# Side-chain changes in a nanobody against a Halostella DUF7344 protein

The target was a DUF7344 domain-containing protein from Halostella.

Target sequence: MSADSPNAEANGGGRLPDDVIAEVLASPRRRLLLAAVLPADDPVPVVDIARRIVAEERDRAPNRVSDEAVEEVKADVYATHLPKLTALRVVDFDSQIAGVEPAENAPEVRDRLGEK

Starting nanobody (both chains numbered sequentially): QVQLVESGGGSVQAGGSLRLSCAASGNISNFRVMGWFRQAPGKEREGVAALRTRDGTTYYADSVKGRFTVSLDNAKNTVYLQMNSLKPEDTALYYCAASLFGFGISSNDPRLMLYWGQGTQVTVSA

Co-folded model of the target and the binder:
Amino acid sequence: MSADSPNAEANGGGRLPDDVIAEVLASPRRRLLLAAVLPADDPVPVVDIARRIVAEERDRAPNRVSDEAVEEVKADVYATHLPKLTALRVVDFDSQIAGVEPAENAPEVRDRLGEK
Amino acid sequence: QVQLVESGGGSVQAGGSLRLSCAASGNISNFRVMGWFRQAPGKEREGVAALRTRDGTTYYADSVKGRFTVSLDNAKNTVYLQMNSLKPEDTALYYCAASLFGFGISSNDPRLMLYWGQGTQVTVSA
């Protein structure tokens, strides 16, 4: 196995490597987070993102999911998904409303979000 | 990359029929809902009909119920809108849209739609 990898991560100009996009989209929850955020006109509060994820995972209306499940997914979004997405400049986090909005690299992933 | 392309629009006299098509690139089963919206001049975009890809559940706006039928052809990656008994008030630009969220099909909410077609014009003359 080789320890060397060419990883010149020059993301200036809003271009992500294909393998980075694929890794971003490998998580079902990251896909749903992006599906909630990308079409929105305003930043989407993390609690609302979490509720939509639970609703889709449980095949239920958002008002029919438990607050406990929403809090669990909210914690996962903060711990696992937001750090990755913000570091890649796919989303930005607005701390004033605890909201998520598209960032400069969001278009890179939008076109591939509906693919397997 | 995902693309939705509508076709089948045109002009027709009241009482006539049209069939709209929405061809999707890629595998249409990756979406949870495929839907049709329309926007008439000076009005807000409104949901017309939608279909859940998982189980075929359909939704229709009250104004088109009984006259329009939405259907899916998985082999062709295409969603159809059959519009019968057309009325002048059906005149609008018709859009195909797709969502990764299956909930809210009864609302046919445009804010849940991730991808949109360019639209196809339907004009119904009296």

Every structure and binding outcome described here was computed rather than measured.

## R52E

The R52E form of the binder was predicted to grip the target far less tightly. Arg52 in CDR2 had formed a salt bridge with the target's Asp59, and the variant could not be placed reliably. Glutamate presumably turned that attraction into repulsion.

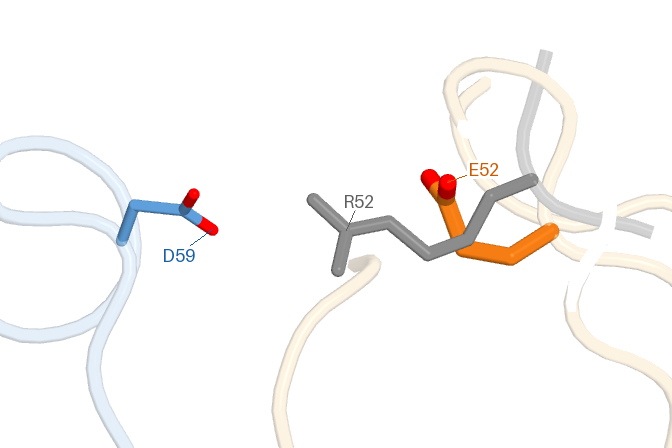
R52E beside target Asp59, with the old side chain gray, the new one orange and target residues blue. The close-ups each come from a single predicted structure, whose polar contacts are dashed; the discussion ignores those that don't recur across predictions.

## F101L + L114Y

For the F101L + L114Y variant, predicted binding deteriorated sharply, and no dependable pose emerged. In CDR3, Phe101 had packed against target Leu32, Ala35, Ala36, Arg52 and Glu56. The binder's Leu114 had touched target Leu113 and hydrogen-bonded through its backbone to target Arg110. Shrinking one hydrophobic side chain or enlarging the other could have spoiled the fit.

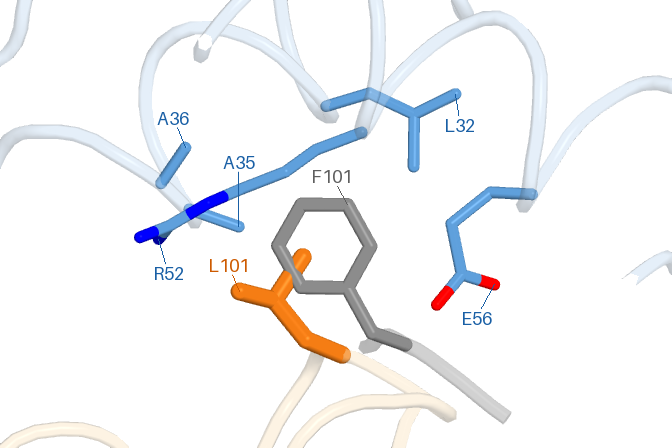
F101L with target Leu32, Ala35, Ala36, Arg52 and Glu56.

## N30A + R111F

With N30A + R111F present, the binder's hold was expected to loosen. Asn30 in CDR1 had hydrogen-bonded to the backbone of target Gly114, where alanine could only pack. CDR3 position 111 grazed target Pro39 before and after, while the binder's Phe101 lost contact with target Glu56. The missing hydrogen bond was a plausible cause, though neither change was isolated.

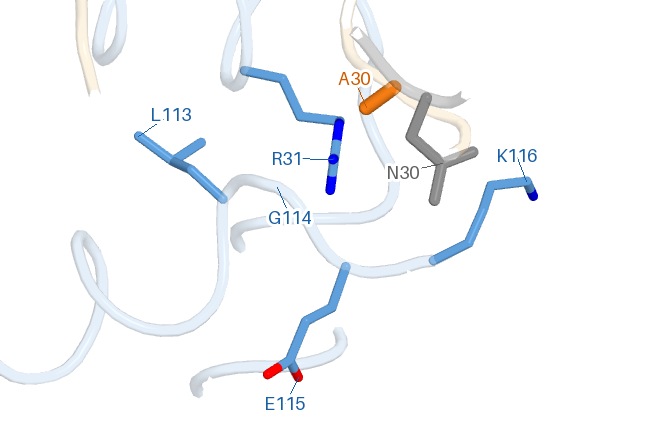
N30A with target Arg31 and Leu113 through Lys116.

## F101L + L112F

The model estimated that F101L + L112F diminished binding. Leucine at CDR3 position 101 kept target Ala35, Ala36 and Glu56 but no longer reached Leu32 or Arg52, suggesting that the larger ring covered this helical surface better. The binder's new Phe112 did pack on target Arg52, but its Arg32 lost a salt bridge to target Glu56.

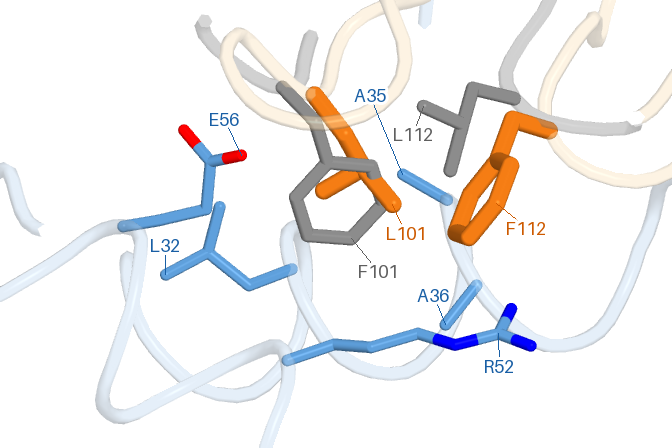
F101L + L112F with target Leu32, Ala35, Ala36, Arg52 and Glu56.

## S106E + R111N

With S106E + R111N in place, predicted binding rose, and this became the best design so far. Both changes lay in CDR3. Position 106 made no lasting contact as either residue, and Asn111 brushed target Asp41 as well as Pro39. The binder's Leu114 gained packing on Pro39, while its Phe101 left target Glu56. These small shifts did not clearly explain the gain.

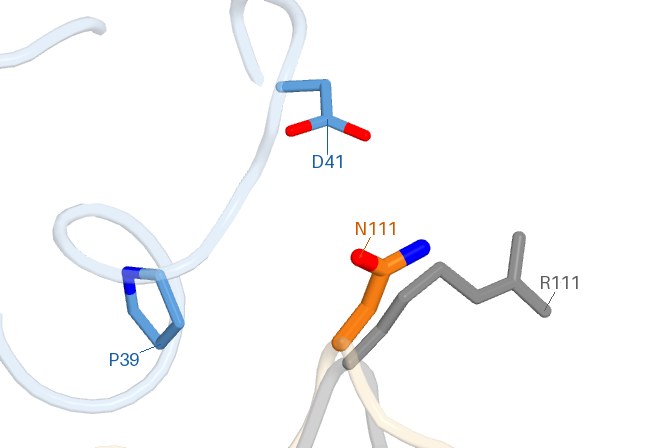
R111N with target Pro39 and Asp41.

## F31L + M113Y

Once F31L + M113Y was made, the modelled interaction was strengthened, and both changes were carried forward. Leu31 in CDR1 touched target Gly114 more lightly than phenylalanine had, and CDR3 position 113 still only skimmed target Pro39.

The larger differences lay elsewhere. The binder's Asn27 and Ser29 gained hydrogen bonds to the backbones of target Asp111 and Gly114, respectively, while its Gln1 and Asn30 lost theirs to this stretch. CDR1 may have settled more favorably against the target's C-terminal tail.

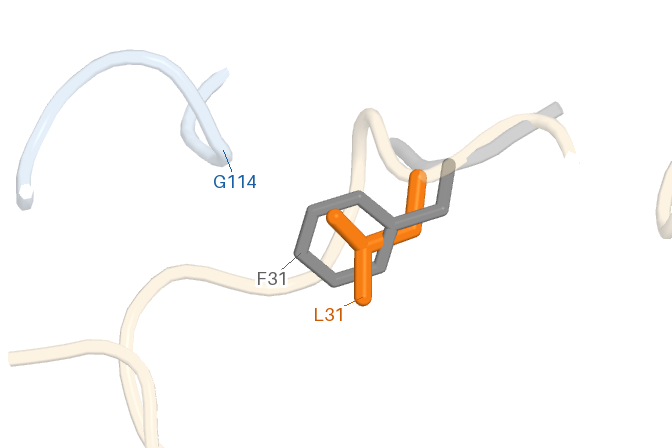
F31L with target Gly114.

## L112F + L114T

The L112F + L114T form was predicted to grip the target much less tightly. In CDR3, Leu114 had by now packed on target Leu38, Pro39, Arg110 and Leu113, whereas threonine retained only the backbone hydrogen bond to Arg110. The binder's Phe112 also lost leucine's packing on target Arg52. Threonine was probably too short and polar for its site, although either change could have contributed.

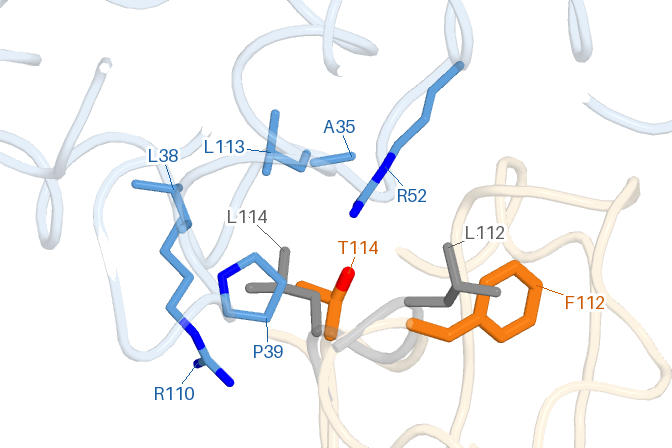
L112F + L114T with target Ala35, Leu38, Pro39, Arg52, Arg110 and Leu113.

## S29F

For the S29F variant, computed binding improved, making it the best design so far. This CDR1 position kept its backbone hydrogen bond with target Gly114 and its packing on target Lys116, but gave up serine's hydrogen bond to the Lys116 backbone. The binder's Asn30 gained one to the backbone of target Glu115. The ring may have offered a broader surface for lysine's hydrocarbon chain.

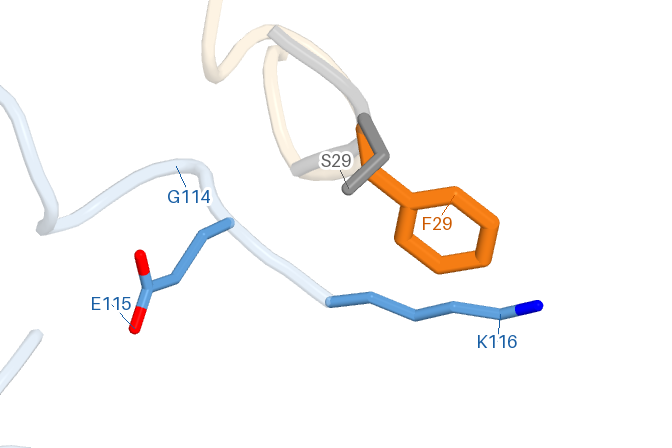
S29F with target Gly114, Glu115 and Lys116.

## L112R + Y115W

With L112R + Y115W present, the binder's hold was expected to loosen greatly. At the end of CDR3, Tyr115 had packed on target Arg110 and hydrogen-bonded to its backbone. Tryptophan, bulkier and lacking the hydroxyl, did neither and lay against target Leu113. The binder's Arg112 meanwhile lost leucine's contact with target Arg52. A regained salt bridge from CDR2 to target Asp59 evidently did not compensate.

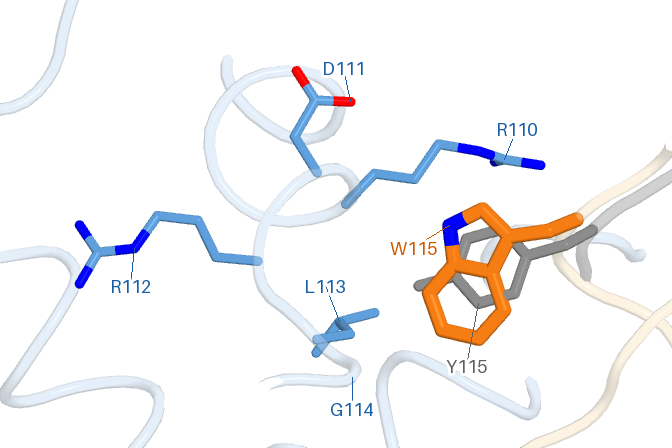
Y115W with target Arg110 through Gly114.

## F29S + E106S

The model estimated that F29S + E106S, which restored both starting residues, diminished binding. Ser29 in CDR1 recovered its hydrogen bond to the backbone of target Lys116 but did not pack there, and the binder's Asn30 lost its bond to target Glu115. In CDR3, Ser106 dropped a faint contact with target Ala61. The result agreed with the earlier preference for Phe29 but left the value of Glu106 unresolved.

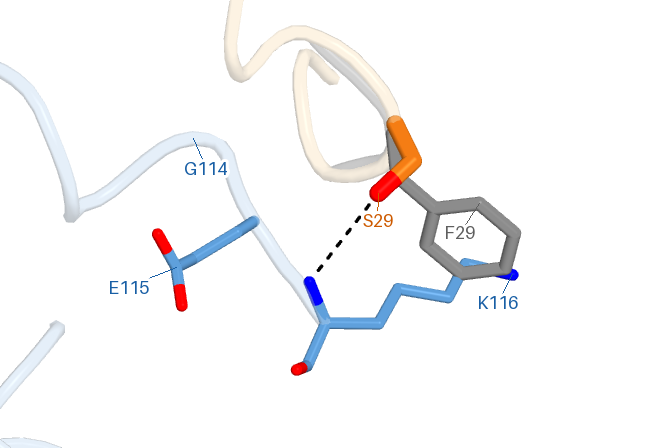
F29S with target Gly114, Glu115 and Lys116.

## N30S + L100T

With N30S + L100T in place, predicted binding fell steeply, and the complex could not be modelled with confidence. Asn30 in CDR1 had hydrogen-bonded to the backbone of target Gly114 and Glu115, while Leu100 in CDR3 had packed on target Ala35 and Leu113. The shorter replacements may have fallen short of either site.

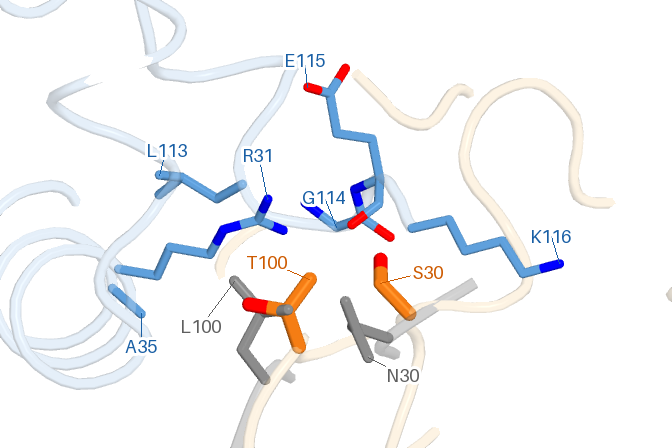
N30S + L100T, laid onto the earlier design's pose, with target Arg31, Ala35 and Leu113 through Lys116.

## E106S + L114D

Once E106S + L114D was made, the modelled interaction was severely undermined, leaving no trustworthy pose. In CDR3, Glu106 had merely grazed target Ala61, but Leu114 had rested on target Leu38, Pro39 and Arg110. Burying a carboxylate against this largely nonpolar surface would be costly. Since E106S had appeared earlier in a milder setback, L114D was the likelier cause.

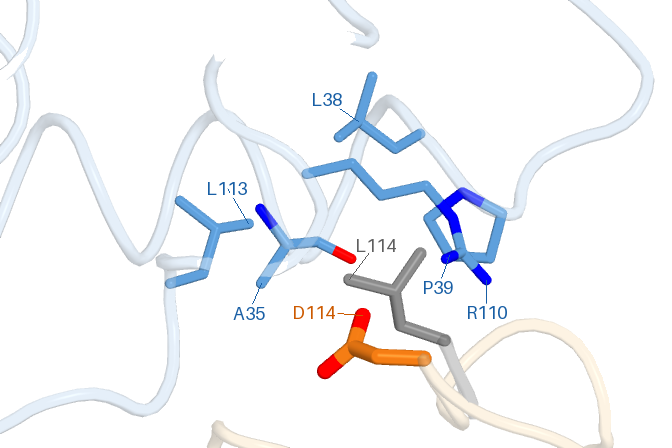
L114D, laid onto the earlier design's pose, with target Ala35, Leu38, Pro39, Arg110 and Leu113.

## L100A

The L100A form was predicted to grip the target far less tightly. Leucine's packing on target Ala35 and Leu113 gave way to glancing contacts with Leu32, Ala35 and Glu56. The binder's Asn27, Phe29 and Asn30 also lost hydrogen bonds to the target's tail. Bulk at this CDR3 position therefore seemed to help hold the tail against CDR1.

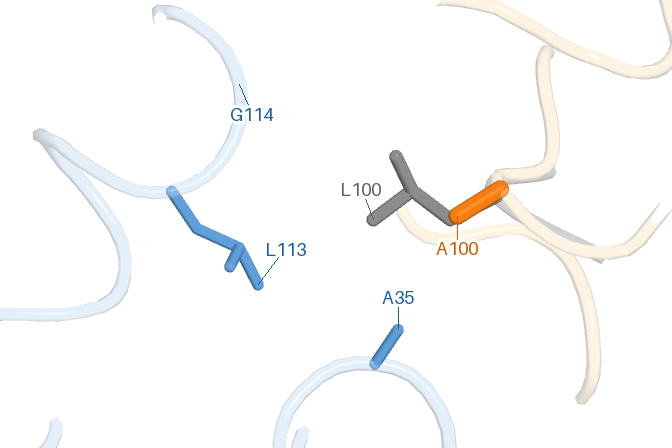
L100A with target Ala35, Leu113 and Gly114.

## L112R

For the L112R variant, predicted binding persisted essentially unchanged, and the change was not kept. The new CDR3 arginine packed on target Arg52 as leucine had, despite their like charges, and the binder's Asn111 gained a hydrogen bond to target Asp41. This tolerance pointed to Y115W, alone or in combination, as the source of the earlier loss with L112R + Y115W.

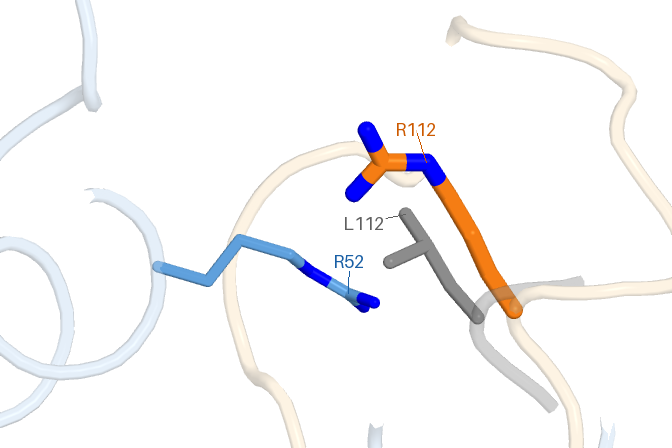
L112R with target Arg52.

## L100Y

With L100Y present, the binder's hold was expected to stay about the same, so leucine was retained. Tyrosine preserved the CDR3 packing on target Ala35 and Leu113 and added a hydrogen bond to the backbone of target Gly114. However, the binder's Asn30 lost its contacts with target Gly114 and Glu115, and the gains and losses apparently cancelled.

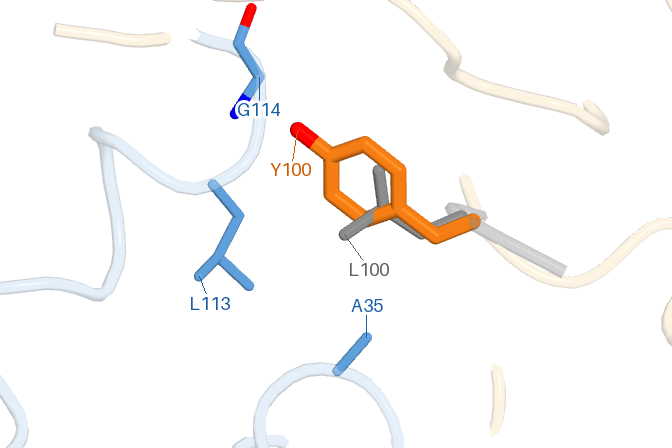
L100Y with target Ala35, Leu113 and Gly114.

## The resulting design

The best design overall carried S29F + F31L + S106E + R111N + M113Y. It was predicted to bind far better than the starting nanobody, with a confidently modelled interface.

Final sequence: QVQLVESGGGSVQAGGSLRLSCAASGNIFNLRVMGWFRQAPGKEREGVAALRTRDGTTYYADSVKGRFTVSLDNAKNTVYLQMNSLKPEDTALYYCAASLFGFGIESNDPNLYLYWGQGTQVTVSA

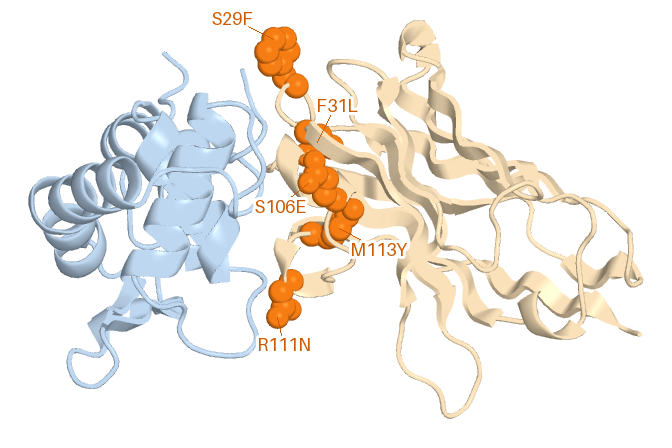
The final complex, with the target pale blue, the binder pale orange and side chains that differ from the start as orange spheres.

## What the target wanted from a binder

The predictions favored a hydrophobic CDR3. Position 100 needed a large side chain, leucine or tyrosine, against target Ala35 and Leu113. The binder's Phe101 and Phe103 covered the target helices around Ala35 and Arg52, its Leu114 rested on Leu38 and Pro39, and its Tyr115 hydrogen-bonded to the Arg110 backbone. Binder position 112 accepted leucine or arginine.

Around this core, the predictions favored Phe29 against target Lys116, with the binder's Asn27 and Asn30 hydrogen-bonding to the tail's backbone. Arginines suited the target's acidic residues: binder Arg32 paired with Glu56, and CDR2 with Asp59, initially through Arg52 and finally through Arg54.

The clearest things to avoid were glutamate at binder position 52 and alanine at 100. Replacing the binder's Asn30, Phe101, Leu114 or Tyr115 also accompanied weaker predicted binding, though only in paired changes.